The starting design was a 122-residue nanobody set against a secreted serine-rich protein from Streptomyces, whose sequence here may represent just one domain.

Target: MLRKAYVLGTAALVAALLTGCTSGSSGDRTDHANPAGADTTAPAAQPGKYRTLPEACGAVPRGTLEALLPGLAQITDPNQRERAYAGRATLTYDTDRRTGCRWKVESAHATDHLHVDFERVVSYDNTVSDDSQAESVFAAKQAAANLPEPTSIQSSGANSGSSSSPSSSASVPTDVATADLRPRALSDLGDEAFLDDSLTTSGSTSQQRTVTVAFRTSNVIVTIEYTEQPTRVGVVPDSEEMQDRARKLADQLADSLSD

Starting nanobody: QVQLVESGGGVVQAGGSLRLSCAASGSTSNIKVMAWYRQAPGNVRRLVAAIEVHTGYPNYEDSVRGRFTISRDNAENTVSLQMNSLKPEDTAIYYCNVGPSEFFDEGDYRSWGQGTQVTVSS

Predicted structure:
Amino acid sequence: MLRKAYVLGTAALVAALLTGCTSGSSGDRTDHANPAGADTTAPAAQPGKYRTLPEACGAVPRGTLEALLPGLAQITDPNQRERAYAGRATLTYDTDRRTGCRWKVESAHATDHLHVDFERVVSYDNTVSDDSQAESVFAAKQAAANLPEPTSIQSSGANSGSSSSPSSSASVPTDVATADLRPRALSDLGDEAFLDDSLTTSGSTSQQRTVTVAFRTSNVIVTIEYTEQPTRVGVVPDSEEMQDRARKLADQLADSLSD
Amino acid sequence: QVQLVESGGGVVQAGGSLRLSCAASGSTSNIKVMAWYRQAPGNVRRLVAAIEVHTGYPNYEDSVRGRFTISRDNAENTVSLQMNSLKPEDTAIYYCNVGPSEFFDEGDYRSWGQGTQVTVSS
């Protein structure tokens, strides 16, 4: 059998469990006839940088919450206000692998939702590092986010193809600015990142915008989902404003994880 | 509503193996996570393993790592748990669980099976 690296999946898990050391000590990768039947001829994959996750409801600074959820500052009842700032921890199967928090704020102008999720990825294959496994998980999430949205009302025109519009008030202005706001990779956030922005019409009158920012840093994937639904008919949530808010939060979370 | 049917439980000696299976039917289009939980006598129900439908990424409780394998077959609505090197401590009722969201939110609709008994004798 010449595919020892693939046949030794159980051995990979054992090696991953035993490594607390992340220093570049790669000299311990030798053949090894332990009871698990592990073959260490192939180099054992490295564990990821992160071994725990932050508590998600405490991960967002209060001032940042107020910026994303402006209705928070308008809550007058002290108990409702305290609960609204606290958010609601997402139920999880393991707080060392997945943590999250949701905030919901209703105001006279809109209902706003914020969801922050942390996922710590662990590889169960001795030949695949935690970071490599996280890359695969992130790629799958990115591919799913890029699927066509049949209800998405995006301005077309990656460039300004609407030049023939005669009257300036008629119609056209969504061209270039909307193209800059389309779903895209982000270059200054974590090891890899993307932003998605979609507009959903619920019924004939309600417009809901969802901005998603996701990034990976080593073996942790962070997802921010920021949603606004205005209370008034015909109001469309501002794409640039929502994206700026979500990206600022993402930058803060990335900085927090780096420490 | 989702209906879940577990199978594969039974009695086995320590060191033995069992394979649990769970078939989901009904309104399954929103299932994002499939999982196995277990409940030992006198204890709360605890996670054993979970698998994310989109990514196929599994997660395991520490006590079963390297011994248990969760998998989802190509029919997409069936999840299995291969349990090897069973110990008396693995004795429990095993429950299948599915959810419409990766973030088991309070508002999410979640479904449980009836459970299947696993007994490991020493």
């Amino acid at each position: 059998m010449l595919r020892k690296a693939y046949v030794l999946g159980t051995a990979a898990l054992v090696a991953a469990l035993l490594t607390g050391c992340t220093s570049g000590s790669s000299g311990d990768r030798t053949d090894h006839a332990n009871p698990a039947g592990a073959d260490t001829t192939a180099p054992a994959a490295q564990p990821g940088k992160y071994r725990t996750l932050p508590e998600a409801c405490g991960a967002v600074p209060r001032g940042t919450l107020e910026a994303l959820l402006p209705g928070l500052a308008q809550i007058t009842d002290p108990n409702q206000r305290e609960r609204a700032y606290a958010g609601r921890a997402t139920l999880t199967y393991d707080t060392d692998r997945r943590t999250g928090c949701r905030w919901k704020v209703e105001s006279a102008h809109a209902t706003d939702h914020l969801h922050v999720d942390f996922e710590r990825v662990v590889s169960y294959d001795n030949t695949v590092s935690d970071d490599s496994q996280a890359e695969s998980v992130f790629a799958a999430k990115q591919a799913a986010a890029n699927l066509p949205e049949p209800t998405s009302i995006q301005s077309s025109g990656a460039n300004s193809g609407s030049s023939s519009s005669p009257s300036s008030s008629a119609s056209v202005p969504t061209d270039v600015a909307t193209a800059d706001l389309r779903p895209r990779a982000l270059s200054d956030l974590g090891d890899e990142a993307f932003l998605d922005d979609s507009l959903t019409t619920s019924g004939s009158t309600s417009q809901q915008r969802t901005v998603t920012v996701a990034f990976r840093t080593s073996n942790v994937i962070v997802t921010i989902e920021y949603t606004e639904q205005p209370t008034r008919v015909g109001v469309v949530p501002d794409s640039e404003e929502m994206q700026d808010r979500a990206r600022k939060l993402a930058d803060q979370l990335a900085d927090s994880l780096s420490d | 509503q989702v209906q879940l049917v577990e199978s594969g439980g039974g009695v086995v000696q320590a060191g033995g193996s069992l394979r649990l299976s769970c078939a989901a039917s009904g309104s399954t289009s929103n299932i994002k996570v499939m999982a196995w939980y277990r409940q030992a006598p006198g204890n709360v129900r605890r996670l054993v393993a979970a698998i994310e439908v989109h990514t196929g990424y599994p997660n395991y409780e520490d006590s079963v790592r390297g011994r248990f394998t969760i998998s989802r077959d190509n029919a997409e609505n069936t999840v299995s748990l291969q349990m090897n090197s069973l110990k008396p401590e693995d004795t429990a009722i095993y429950y299948c669980n599915v959810g419409p969201s990766e973030f088991f939110d309070e508002g999410d609709y979640r479904s449980w099976g009836q459970g299947t008994q696993v007994t490991v004798s020493s």

Residues are numbered sequentially along each chain, not by an antibody scheme. All structures and binding effects were computed rather than measured, and may be mistaken.

The nanobody's Leu47, Ala50 and Asn59 gathered around target Tyr93. In CDR2, Tyr57 lay against target Val121, Gln133 and Val137 and hydrogen-bonded to the Val122 backbone, while framework Tyr60 and Arg65 met target Tyr124. Binder Glu52 and Glu102 each formed salt bridges with target Arg98 and Lys141. In CDR3, Phe103 rested on target His115 and Arg110 on target Leu91. This design was the first running best.

## Mutant 1: positions 57 and 103

Changing tyrosine 57 to phenylalanine and phenylalanine 103 to leucine was predicted to be strongly deleterious. No reliable pose emerged. The first substitution removed the hydroxyl presumably responsible for the hydrogen bond to the target's Val122 backbone, and the second removed the ring lying on target His115. Either loss could have mattered.

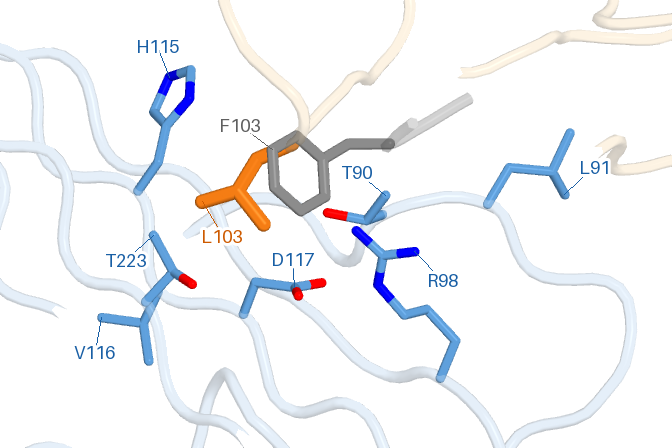
Phenylalanine 103 to leucine near target Leu91, Arg98 and His115, with the old side chain gray, the new one orange and target residues blue. In every panel, a dashed line is a polar contact in that particular model; some don't hold up in repeat predictions, and the text doesn't count them.

## Mutant 2: positions 58 and 102

With proline 58 to arginine and glutamate 102 to leucine, the mutant ranked far worse than the running best and could not be placed with confidence. Pro58 had only grazed target Tyr124, though its rigid ring may have shaped CDR2. Leucine could not replace the salt bridges from Glu102 to target Arg98 and Lys141. The two effects could not be separated.

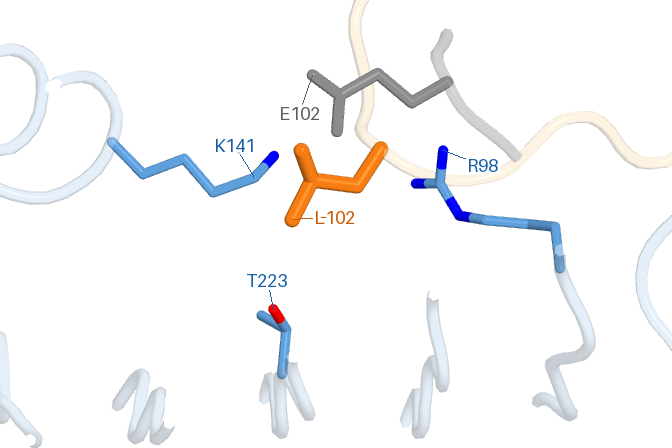
Glutamate 102 to leucine, with target Arg98, Lys141 and Thr223.

## Mutant 3: positions 104 and 110

The pairing of phenylalanine 104 to leucine with arginine 110 to lysine underperformed in silico. Phe104 had brushed target Thr90 and Leu91, and Arg110 had packed against Leu91. Lysine preserved the charge but lacked arginine's flat guanidinium group. With the mutant's pose uncertain, any link to lost packing remained conjecture.

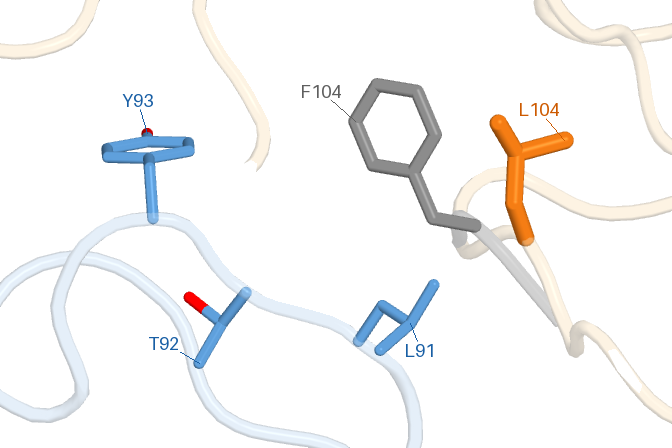
Phenylalanine 104 to leucine, with target Leu91, Thr92 and Tyr93.

## Mutant 4: position 105

Aspartate 105 to glutamate was predicted to be neutral. The longer acid skimmed target Arg88 as well as Arg102, which the aspartate had just reached, but formed a salt bridge with neither. The pose shifted, and binder Glu52 gained a hydrogen bond to target Tyr93. Position 105 seemed too peripheral for one extra methylene to matter, and the starting design was retained.

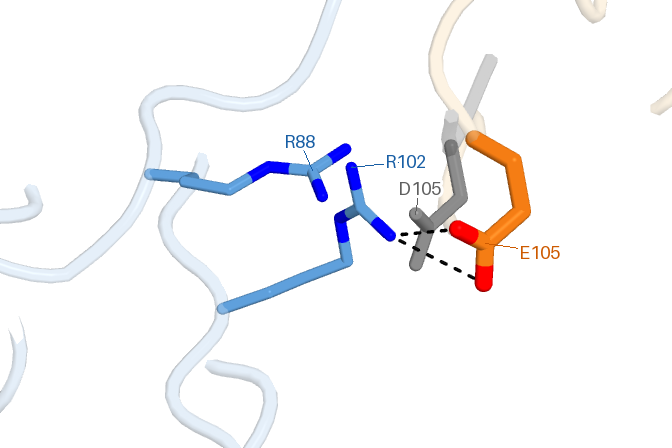
Aspartate 105 to glutamate, with target Arg88 and Arg102.

## Mutant 5: positions 104 and 110

Phenylalanine 104 to leucine, this time with arginine 110 to serine, ranked worse. Again no dependable pose was found. Serine gave up both the charge and the long chain that had rested on target Leu91. Because this mutant and mutant 3 shared Leu104 and both lacked Arg110, either position could have accounted for their results.

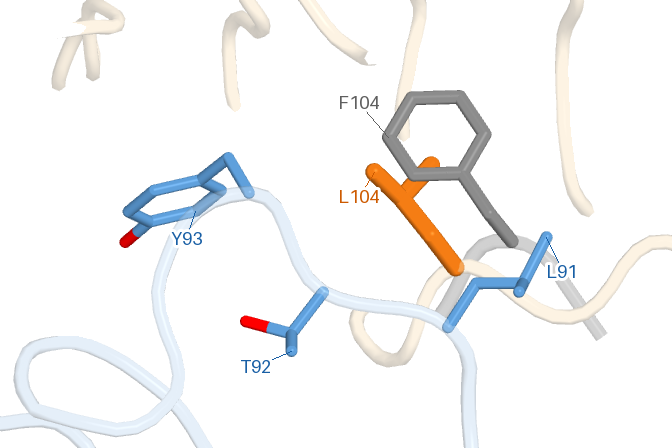
Phenylalanine 104 to leucine, shown beside target Leu91, Thr92 and Tyr93.

## Mutant 6: positions 99 and 107

A mutant carrying glycine 99 to isoleucine and glycine 107 to aspartate outperformed the running best in silico. Neither glycine had made a lasting contact. Ile99 now packed against target Leu91 and Thr92, while Asp107 still had no steady partner. New nonpolar packing was a plausible cause, although replacing either glycine could also have stiffened CDR3.

The pose shifted, bringing binder Phe103 onto target His113 and binder Lys32 near the like-charged target Arg98. Binder Glu102 now lay on target His115, close to Glu225. Both substitutions were carried forward.

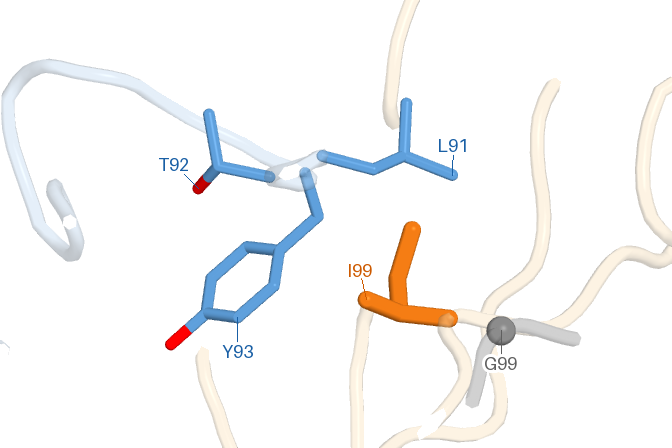
Glycine 99 to isoleucine, with the old binder laid onto the new pose beside target Leu91, Thr92 and Tyr93.

## Mutant 7: positions 50 and 104

Together, alanine 50 to serine and phenylalanine 104 to glutamine ranked far worse than the new running best. The mutant had no convincing placement. Ala50 had packed against target Tyr93, where a hydroxyl might have been costly to bury. Phe104 had only glanced off target Arg102, but its ring could have supported the loop, so neither substitution could be singled out.

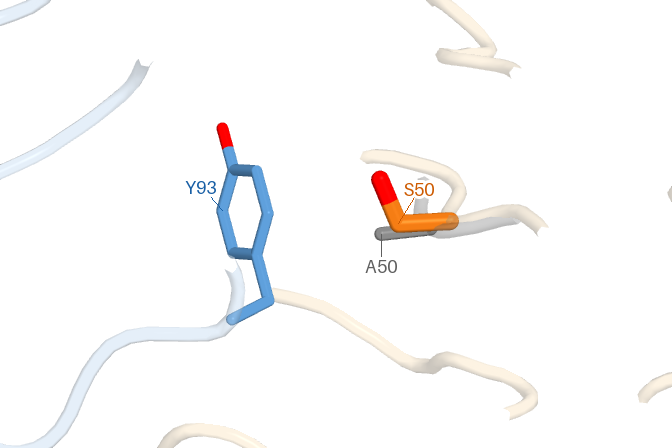
Alanine 50 to serine, with target Tyr93.

## Mutant 8: positions 99 and 102

Reverting isoleucine 99 to glycine while changing glutamate 102 to aspartate was predicted to be deleterious. The packing against target Leu91 and Thr92 disappeared, and the shorter acid made only faint contact with target His115 and Arg102. In the shifted pose, binder Lys32 moved away from target Arg98, which evidently did not compensate. The result fitted a useful role for Ile99 without isolating it.

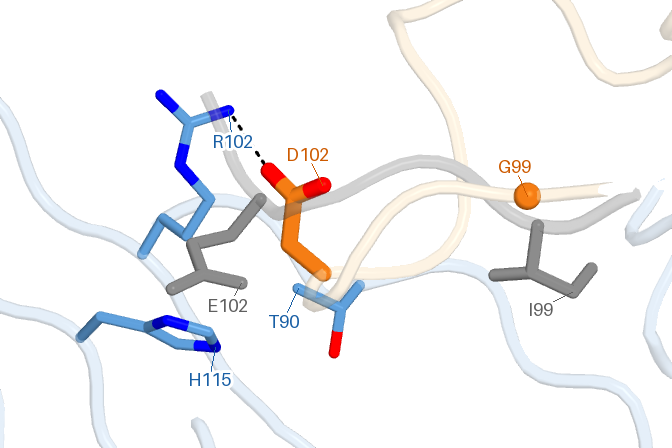
Glutamate 102 to aspartate and isoleucine 99 to glycine, with the old binder laid onto the new pose near target Thr90, Arg102 and His115.

## Mutant 9: positions 50 and 102

Alanine 50 to serine, combined with glutamate 102 to arginine, underperformed by a wide margin in silico. Reversing the charge might have suited nearby target Glu225, but it also brought a long cation toward an arginine-rich surface, and no trustworthy pose was available to show its contacts. Both mutants containing Ser50 had now ranked far worse, casting suspicion on a polar group at that spot against target Tyr93.

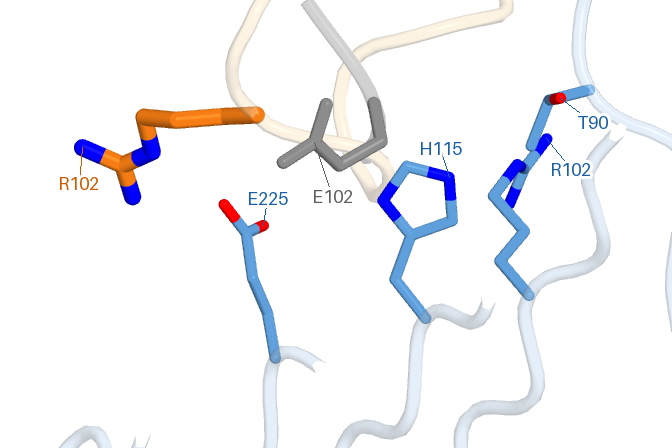
Glutamate 102 to arginine, with target Thr90, Arg102, His115 and Glu225.

## Mutant 10: positions 99 and 102

The mutant with isoleucine 99 to methionine and glutamate 102 to threonine ranked about level with the running best. Its pose nevertheless shifted. Met99 packed on target Tyr93 instead of Leu91 and Thr92. Thr102 met target Tyr93 and Arg98, and its backbone hydrogen-bonded to Thr92. Binder Phe103 traded target His113 for Thr90, Thr92 and Arg98, while binder Asn59 lost a hydrogen bond to target Arg97. Gains and losses apparently balanced, suggesting that an acid at 102 was dispensable here. Neither substitution was kept.

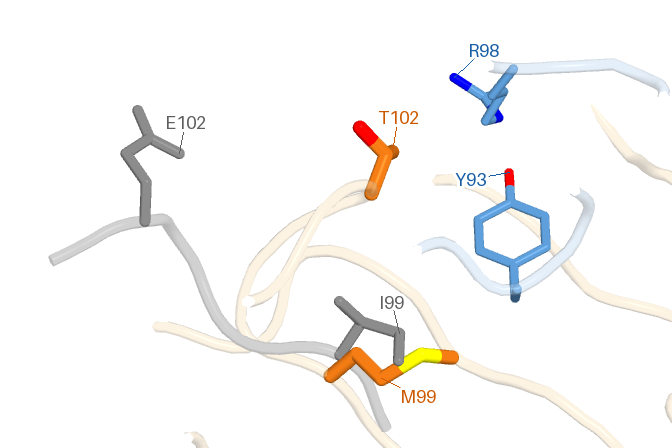
Glutamate 102 to threonine and isoleucine 99 to methionine, with the old binder laid onto the new pose beside target Tyr93 and Arg98.

## Mutant 11: position 33

Valine 33 to isoleucine, in CDR1, was predicted to be strongly beneficial. Both residues packed against target Tyr93, so no new partner explained the size of the gain. Isoleucine kept valine's branched shape and added one carbon, which probably filled the space beside the aromatic ring more completely. This mutant became the running best.

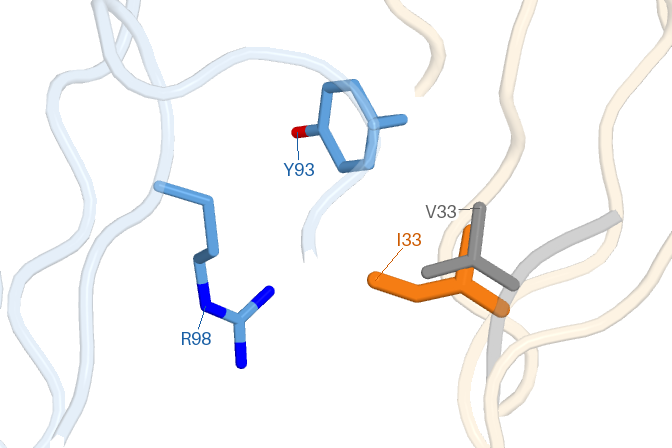
Valine 33 to isoleucine, with target Tyr93 and Arg98.

## Mutant 12: positions 32 and 103

Introducing lysine 32 to tyrosine alongside phenylalanine 103 to glycine gave a mutant that ranked worse. Tyr32 replaced a like-charge approach to target Arg98 with packing and a hydrogen bond. Gly103, however, surrendered the ring's contacts with target His113, Leu114 and His115 and scarcely reached target Arg102. That loss may have outweighed any gain at 32 in this pose, though the pair left the question open.

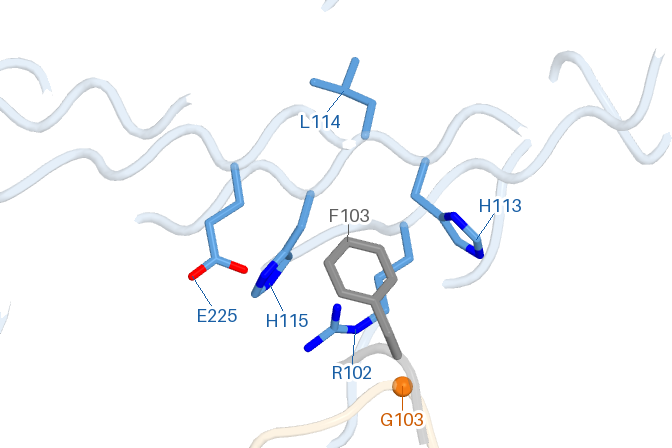
Phenylalanine 103 to glycine, with target Arg102, His113, Leu114 and His115.

## Mutant 13: positions 100 and 106

Proline 100 to threonine and glutamate 106 to methionine jointly outperformed the running best in silico. Pro100 had lightly touched target Leu91, and Thr100 made no steady contact. Glu106 had packed on Leu91, hydrogen-bonded to its backbone and formed a salt bridge with target Arg102. Met106 instead lay against target Arg88, Arg102, Trp103 and Lys104, with a backbone hydrogen bond to Arg102. Its flexible, nonpolar chain plausibly suited the hydrocarbon stems of those basic residues, although removing the proline may also have let the loop resettle.

As the pose shifted, binder Glu52 gained packing and a hydrogen bond with target Tyr93 but lost its salt bridge to Lys141. Binder Tyr57 reached target Tyr124, and binder Lys32 left target Arg98. Both substitutions were kept.

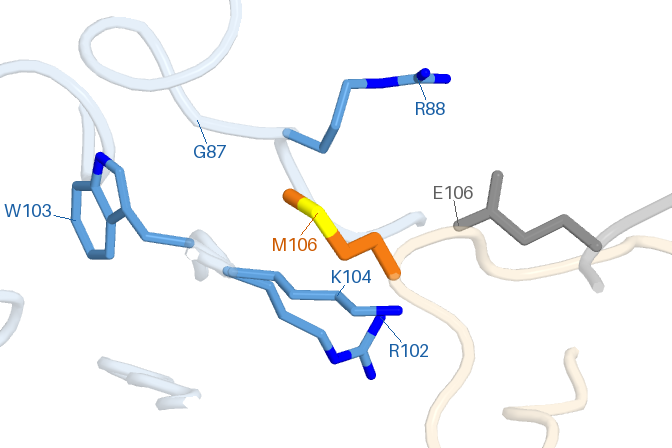
Glutamate 106 to methionine, with the old binder laid onto the new pose beside target Arg88, Arg102, Trp103 and Lys104.

## Mutant 14: position 50

Alanine 50 to valine underperformed in silico. Valine still packed on target Tyr93, but binder Tyr57 lost contact with target Tyr124, and binder Phe104 with target Gln208. The added bulk probably nudged the surfaces apart. Taken with the serine mutants, this suggested a site suited to a side chain both small and nonpolar. Alanine stayed.

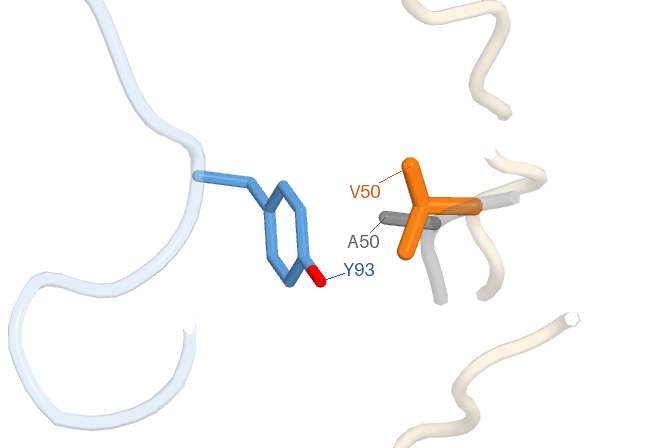
Alanine 50 to valine, with target Tyr93.

## Mutant 15: position 103

On its own, phenylalanine 103 to glycine was predicted to be neutral. In this running best the ring only skirted target Gln208, so glycine, which made no steady contact, gave up little. In the pose preceding mutant 12, the same ring had covered three target residues, and its value may have depended on where CDR3 sat. The substitution was not adopted.

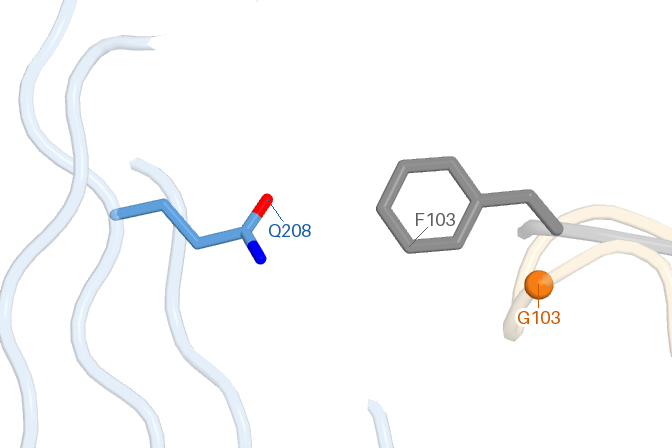
Phenylalanine 103 to glycine, with target Gln208.

## The resulting design

The best design overall was mutant 13, which carried Ile33, Ile99, Thr100, Met106 and Asp107. It ranked far better than the start, and its interface was predicted with confidence.

Final nanobody: QVQLVESGGGVVQAGGSLRLSCAASGSTSNIKIMAWYRQAPGNVRRLVAAIEVHTGYPNYEDSVRGRFTISRDNAENTVSLQMNSLKPEDTAIYYCNVITSEFFDMDDYRSWGQGTQVTVSS

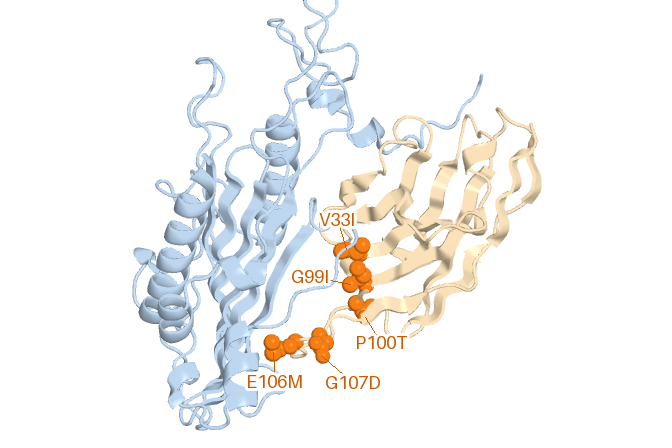
The whole final complex, with the target pale blue, the binder pale orange and side chains that differ from the start as orange spheres.

The predictions favored a close-fitting enclosure for target Tyr93, built from binder Ile33, Leu47 and a small Ala50, with hydrogen bonds from Glu52 and Asn59. The clearest single gain came from isoleucine at 33. Alongside, the modelled interface used Tyr57 against target Val121, Gln133 and Val137, and Tyr60 and Arg65 against target Tyr124.

In CDR3, the favored design placed nonpolar side chains at 99, against target Leu91 and Thr92, and at 106, against the patch around target Trp103, although each arrived with a second substitution. Acids met the target's arginines: binder Glu52 paired with Arg98, Asp107 with Arg88, and Asp108 with Arg102. Position 103 needed no side chain in the final pose.

The predictions argued against extra bulk at binder position 50 and, less directly, against a polar group there. They also advised caution in replacing binder Tyr57, Phe104 or Arg110, which were changed only in double mutants, all of which ranked worse.